# Mutating a helical minibinder against a hydantoinase/carboxylase beta subunit

The target is the beta subunit of an N-methylhydantoinase A/acetone carboxylase, or possibly one domain of it. The site is a stretch of beta strands and neighboring loops, faced by two helices of a 66-residue minibinder.

Target sequence: MNNFTFGNTDFQYYETICGGSGAGSGFSGTDAVHTHMTNSRITDPEILETRFPVLLEEFSTREGSGGDGKFRGGNGVVRKLRFLKDMNAAILSSHRKFPPFGLKGGMPARCGRNAIVRRDGNVLEIGGQAEVELKAGELFVIETPGGGGYGKKEKLEG

Starting binder: HHFDYYEKEFLEYIAELMMKIATKIYQYFSKKFKKEGDEKGRKKLFKIFRKLRKPIMKFMEFIENQ

A model of the two together, with the target as the first chain:
Amino acid sequence: MNNFTFGNTDFQYYETICGGSGAGSGFSGTDAVHTHMTNSRITDPEILETRFPVLLEEFSTREGSGGDGKFRGGNGVVRKLRFLKDMNAAILSSHRKFPPFGLKGGMPARCGRNAIVRRDGNVLEIGGQAEVELKAGELFVIETPGGGGYGKKEKLEG
Amino acid sequence: HHFDYYEKEFLEYIAELMMKIATKIYQYFSKKFKKEGDEKGRKKLFKIFRKLRKPIMKFMEFIENQ
Repeated sequence: MNNFTFGNTDFQYYETICGGSGAGSGFSGTDAVHTHMTNSRITDPEILETRFPVLLEEFSTREGSGGDGKFRGGNGVVRKLRFLKDMNAAILSSHRKFPPFGLKGGMPARCGRNAIVRRDGNVLEIGGQAEVELKAGELFVIETPGGGGYGKKEKLEG
Repeated sequence: HHFDYYEKEFLEYIAELMMKIATKIYQYFSKKFKKEGDEKGRKKLFKIFRKLRKPIMKFMEFIENQ
């Protein structure tokens, strides 16, 4: 679960960002583009940037974030938003501390990560649940968790 | 002691739903105060919204640590 809000006294924007789905018996997980855990959609980047003082600098597959196994878990995403004005933001997210577990000998996925790149270039790591103030020019980085793997990978020479 | 996987998933969903509802309430009243030109009301509303989010975030943190 990855819920991100930002705004000020003039507006508030809300989005839900998908993680990778877990693998199961006979199937691999799906990459984080089509999780239907909520009815929320990610706003089209062009619309987002027109309506709000933000730039979407990255929205890409977080390669390697899915857990390994007989059937691999799906990958999360990397979402980077640069704020053009001072902003209050809040992140409500899971699996930043504890990784999504694997099943039946499958490996866990990589944890999600939240970070801010400050004007001076310093990277500030943010917990799963936080409210932060951002200055114009600062970047909020959201890396969603992958899904856990399913089943033990068989290796010939063990 | 610990919540099982399905209990955590359900409670995380509730926390997300609470955040969504709080945000929608803020959006509705923020538009109303803006239309009426009530800047003091909008500033107060924003403070209330931030205060409503805090227990929701604490609840999520509690769930995750079980």

All structures and binding outcomes here come from computer modelling, not from measurement. Each step mutates the baseline, meaning the best design so far, which changes only when a variant ranks higher. Mutated residues always belong to the binder.

## Step 1: F49->N and E64->S

On helix 2, F49 rests on target Q12, while E64 hydrogen-bonds to target Q129 and the backbone of target H95. The variant is a far poorer predicted binder. N49 hardly reaches Q12, and S64 keeps only the Q129 bond. Both shorter side chains give up contact, so either could be responsible.

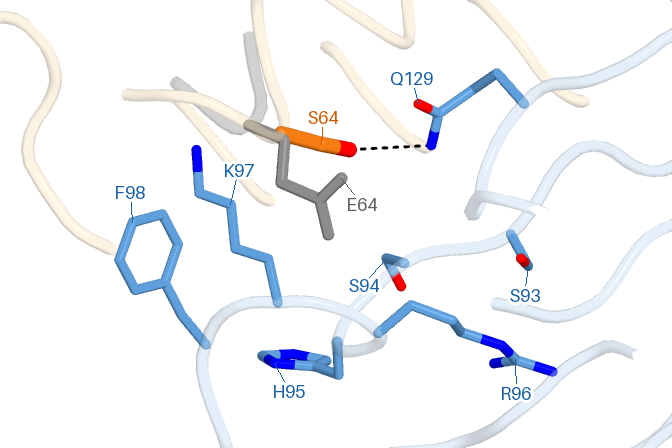
E64->S near target H95 and Q129, with the old side chain gray, the new one orange and target residues blue. The close-ups each come from a single predicted structure, whose polar contacts are dashed; the text counts only contacts that most of the models share.

## Step 2: E16->Y, R50->E, I56->Y and M57->I

E16 on helix 1 contacts target M1 and T16, and R50 forms salt bridges with target E131 and E133. I56 grazes target L92, and M57 lies against target Q129 and A130. This design ranks far lower. It has no reliable modelled placement, so contacts cannot explain the loss, though an acid facing two glutamates is a plausible liability.

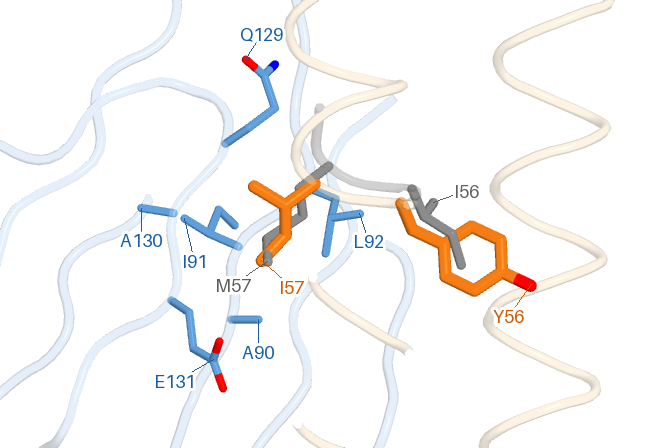
M57->I and I56->Y beside target L92, Q129 and A130.

## Step 3: E12->A, F46->A, M57->W and E61->D

E12 brushes target M1 and S94, and E61 brushes target Q129. F46 covers target N8, T9 and N88, while M57 meets target Q129 and A130. The result is a much poorer predicted binder, with an uncertain position on the target. Removing one ring may leave a gap, and adding another may cause crowding.

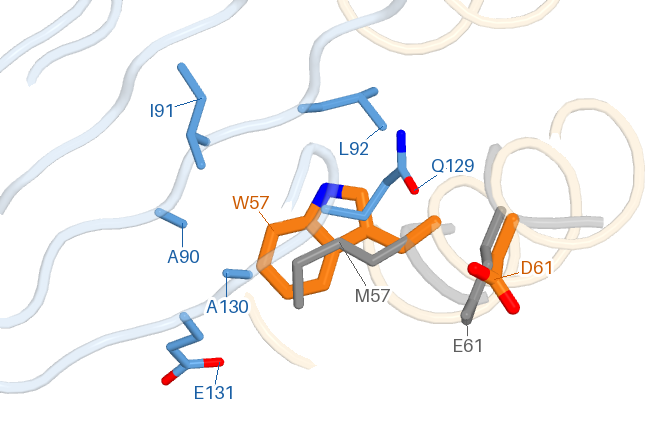
M57->W and E61->D near target Q129 and A130.

## Step 4: F46->L and F49->H

These phenylalanines sit a helical turn apart, F46 on target N8, T9 and N88, and F49 on target Q12. The pair of mutations ranks lower. H49 still meets Q12, but L46 retains only T9, and binder R42 loses its salt bridge to target D10. Leucine probably covers this patch less well than a broad ring.

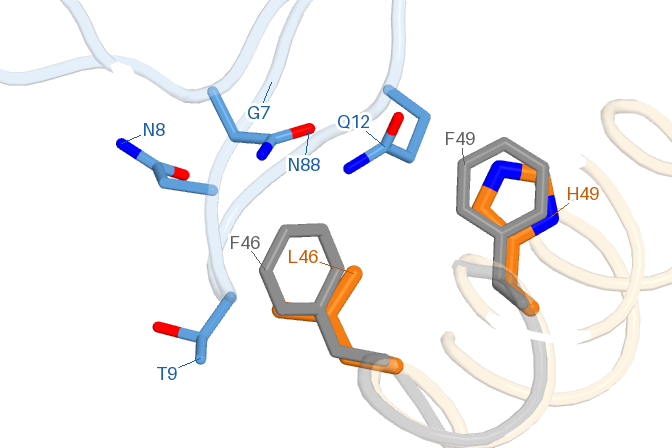
F46->L and F49->H with target N8, T9, Q12 and N88.

## Step 5: E9->Q and E64->R

Binder E9 has no lasting target contact, whereas E64 bonds to target Q129 and the H95 backbone. The mutant is a poorer predicted binder. Q9 grazes target R41, and R64 moves to target M1 and N3. Binder Y5 and M19 lose their packing on target F101 and L92, suggesting an unfavorable shift of the whole binder.

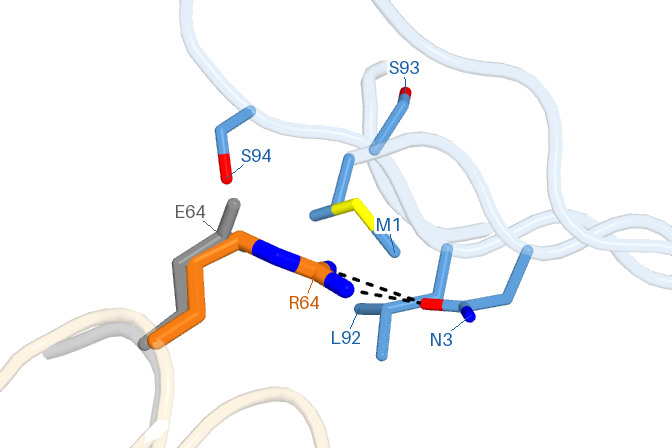
E64->R near target M1 and N3, with the old binder overlaid on the new pose.

## Step 6: F49->Q and R50->N

F49 leans on target Q12, and R50 pairs with target E131 and E133. With both replaced, the design ranks lower. Q49 still packs on Q12, but short, neutral N50 only skims target N88 and E131. The missing salt bridges are a likely cost, although losing the ring may also matter.

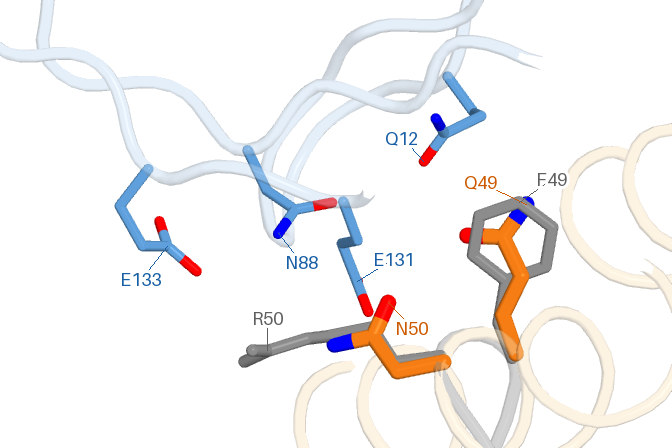
R50->N and F49->Q with target Q12, N88, E131 and E133.

## Step 7: T23->V and Y26->F

On helix 1, T23 touches target Q12 and Y14, while Y26 packs on Q12 and bonds to the backbone of target N8. The variant is a better predicted binder and becomes the baseline.

V23 keeps Y14, F26 lies on target F11 and Q12, and binder S30 gains a bond to the backbone of target D10. Each mutation removes a hydroxyl while roughly preserving shape. Nonpolar groups shed water more cheaply, which may suit these aromatic neighbors.

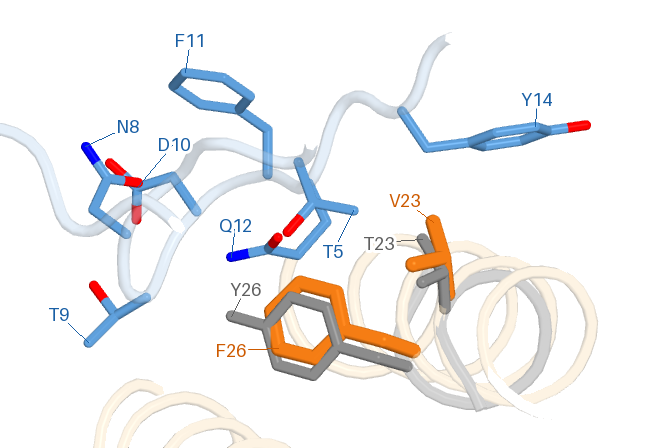
Y26->F and T23->V against target F11, Q12 and Y14.

## Step 8: E12->Q and R53->V

E12 lightly touches target M1 and S94. R53 hydrogen-bonds to target T5 and N88, packs on target A90 and forms a salt bridge with target E131. This combination ranks lower. Q12 of the binder now packs on M1, but V53 barely reaches A90 and E131. Losing arginine's polar network is the likelier cause.

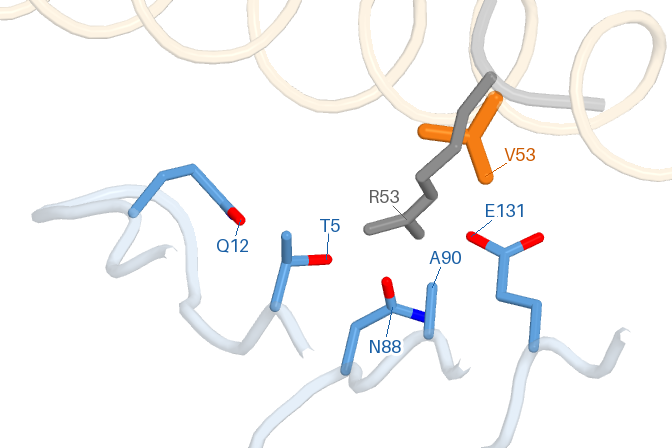
R53->V among target T5, N88, A90 and E131.

## Step 9: V23->K and F26->N

V23 sits against target Y14, and F26 against target F11 and Q12. The design is a far poorer predicted binder, and no dependable pose emerges. Burying a charge and a small amide here would probably be costly, consistent with a preference for nonpolar packing.

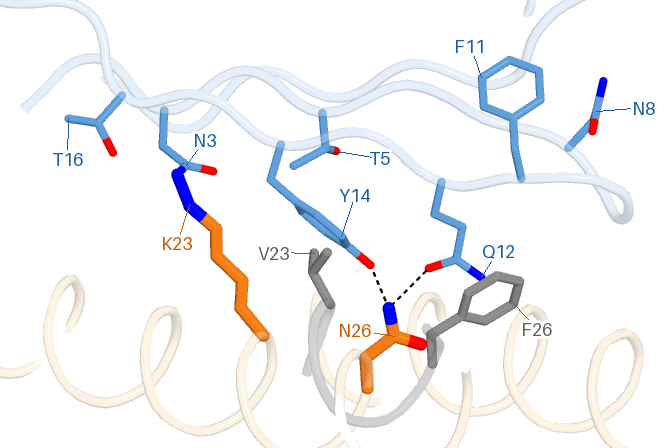
V23->K and F26->N near target F11, Q12 and Y14.

## Step 10: K24->R and R50->E

K24 just reaches target Y14, while R50 bridges to target E131 and E133. The variant ranks lower. R24 makes no persistent contact, and E50 puts a negative charge near E133. Binder K54 picks up a salt bridge to E131, but apparently cannot offset the lost pairing and likely repulsion.

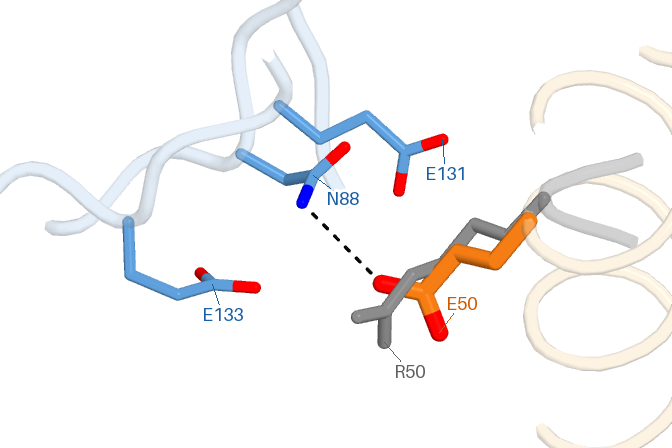
R50->E facing target E131 and E133.

## Step 11: Q27->N, R42->K, P55->L and E61->R

Q27 bonds to the backbone of target Q12, and R42 pairs with target D10. P55 has no stable target contact, and E61 grazes target Q129. The design ranks higher, and all four mutations carry into the baseline.

N27 keeps its bond and adds packing on Q12. K42 keeps the salt bridge and packs on target T9 and D10. R61 lies along Q129 and bonds to its backbone, though binder E64 loses its hydrogen bonds. L55 stays off the target, but replacing proline may steady helix 2. No one mutation can be given the credit.

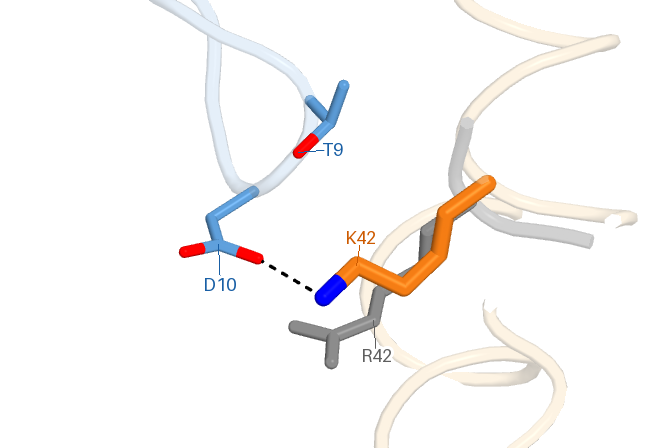
R42->K beside target T9 and D10.

## Step 12: A15->Y and M57->F

A15 scarcely touches target M1, and M57 now spans target L92, Q129, A130 and E131. Adding two rings gives a much poorer predicted binder. Y15 reaches target N3 and L92, while F57 settles on target A90, I91 and L92. Binder Y5 loses target F101, so the added bulk may be displacing the helices.

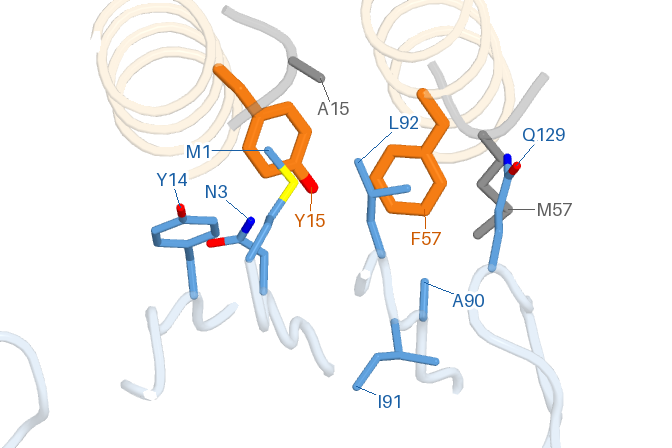
M57->F and A15->Y near target N3, A90, I91 and L92.

## Step 13: V23->Y and R61->N

V23 packs on target Q12 and Y14, and R61 holds the backbone of target Q129. The mutant ranks lower. Y23 adds contact with target Y13, but N61 loses the backbone bond. That loss, or crowding from the tyrosine, could account for the drop.

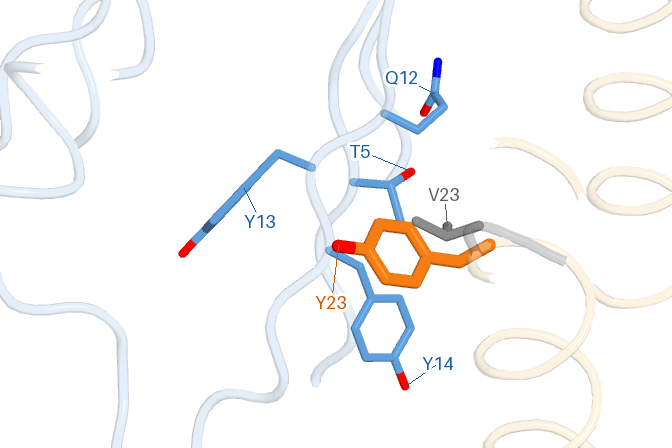
V23->Y over target Q12, Y13 and Y14.

## Step 14: E16->W and M57->N

E16 touches target M1 and bonds to target T16, while M57 spans target L92 and Q129 through E131. This is a poorer predicted binder. W16 keeps both partners and adds target N3, whereas N57 retains only Q129. The loss of methionine's broad packing seems the likelier explanation.

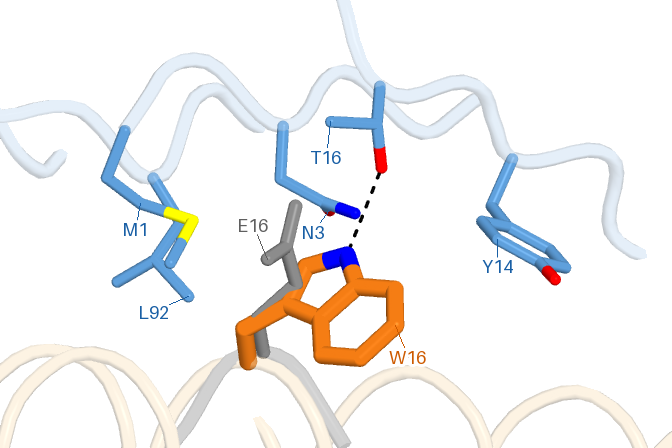
E16->W near target M1, N3 and T16.

## Step 15: Y5->W and N65->A

Near the binder's ends, Y5 rests on target F101 and N65 brushes target K97. The variant ranks about level with the baseline and is not kept. W5 preserves the aromatic contact, and A65 gives up only a marginal one, so little appears to change.

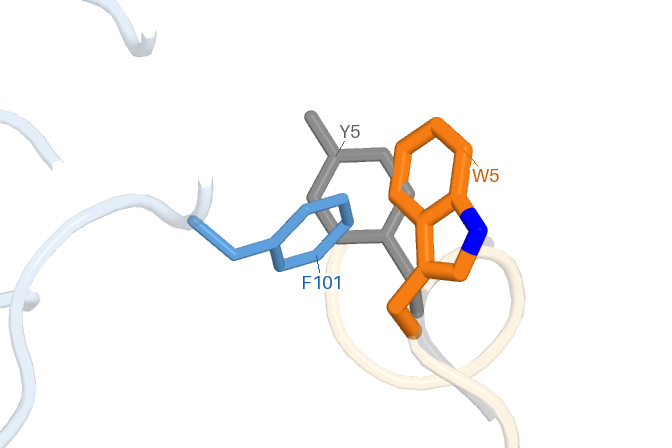
Y5->W next to target F101.

## Step 16: E16->K and I56->L

E16 contacts target M1 and T16, and I56 now packs on target L92. The ranking is essentially unchanged, so the baseline stands. K16 packs on target M1, N3 and T16, while L56 loosens its contact with L92. Position 16 seems not to need a negative charge, though opposing effects could be cancelling.

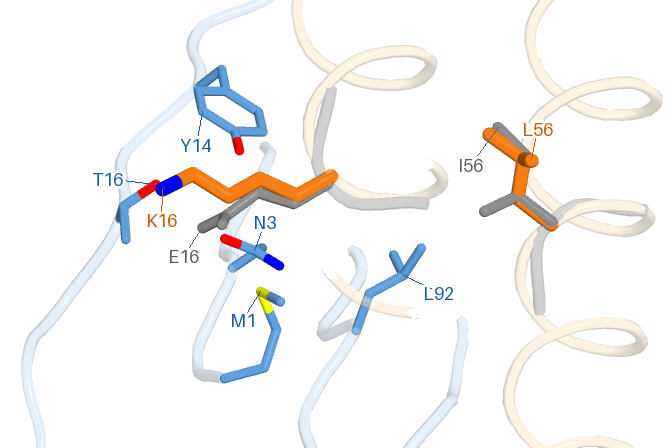
E16->K and I56->L with target M1, N3, T16 and L92.

## Step 17: E16->R, F26->V, F49->W and R53->Y

E16 meets target M1 and T16, F26 covers target T9, F11 and Q12, and F49 also rests on Q12. R53 links target T5, N88 and E131. The design ranks far lower. R16 keeps only M1, and V26 hardly touches Q12. W49 adds T5, and Y53 bonds to N88 and E131 but cannot supply a salt bridge. The lost charge and the missing ring at 26 are both plausible causes.

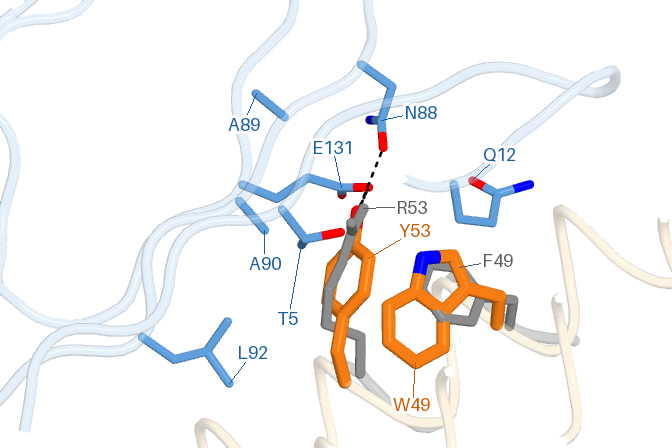
R53->Y and F49->W near target T5, Q12, N88 and E131.

## Step 18: E12->Q, K20->M, F46->A and F49->N

E12 bonds to target S94, and K20 lies on target Y14. F46 covers target N8, T9 and N88, and F49 covers target Q12. The outcome is a far poorer predicted binder. M20 keeps Y14 and N49 bonds to target Q12, but position 12 loses its bond and A46 loses steady contact altogether. A new hydrogen bond probably cannot replace the packing of two rings.

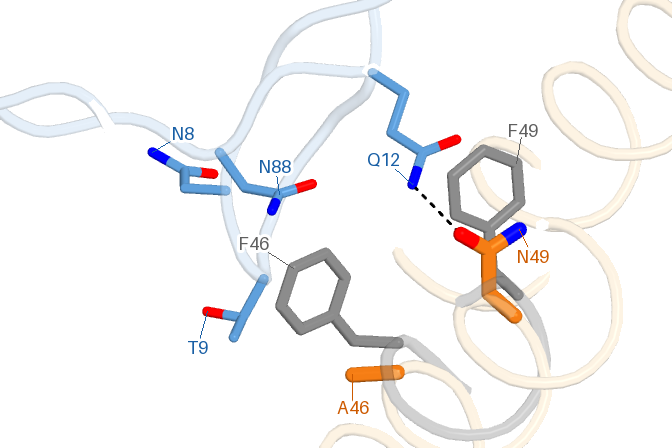
F46->A and F49->N by target N8, T9, Q12 and N88.

## The resulting design

The best design is the one from step 11, carrying T23->V, Y26->F, Q27->N, R42->K, P55->L and E61->R. It is a far better predicted binder than the start, and its interface is modelled with confidence.

Final binder: HHFDYYEKEFLEYIAELMMKIAVKIFNYFSKKFKKEGDEKGKKKLFKIFRKLRKLIMKFMRFIENQ

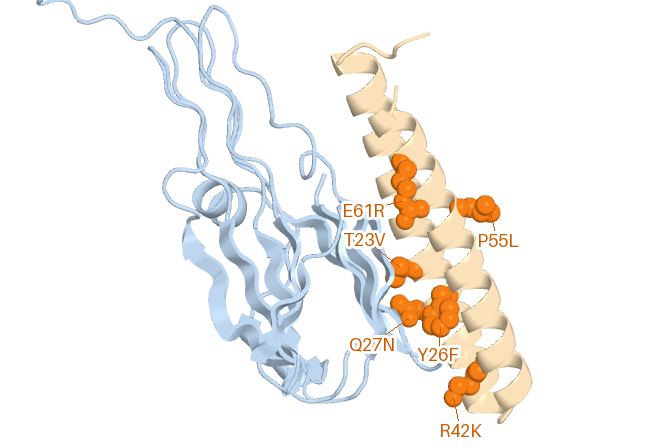
The whole final complex, with the target pale blue, the binder pale orange and side chains that differ from the start as orange spheres.

## What this target wants

Mutations always came in groups, so preferences at single positions are inferences. On helix 1, the predictions favor compact, nonpolar V23 and aromatic F26 against target F11, Q12 and Y14, with N27 bonding to the strand's backbone. On helix 2, they favor phenylalanines at 46 and 49, over target N8, T9 and Q12, and flexible M57 between target L92 and Q129. Every variant that replaces one of these three ranks lower.

The predictions also favor positive charges facing the target's acids: K42 at D10, R50 at E131 and E133, and R53 at E131. Long R61 suits the backbone of target Q129, and leucine in place of proline at 55 may support the helix. Binder positions 5, 16, 56 and 65 appear to allow some variation.

The changes to avoid, by these predictions, are an acid at 50, loss of arginine at 53, small or polar replacements for the interface phenylalanines, and rings at 57.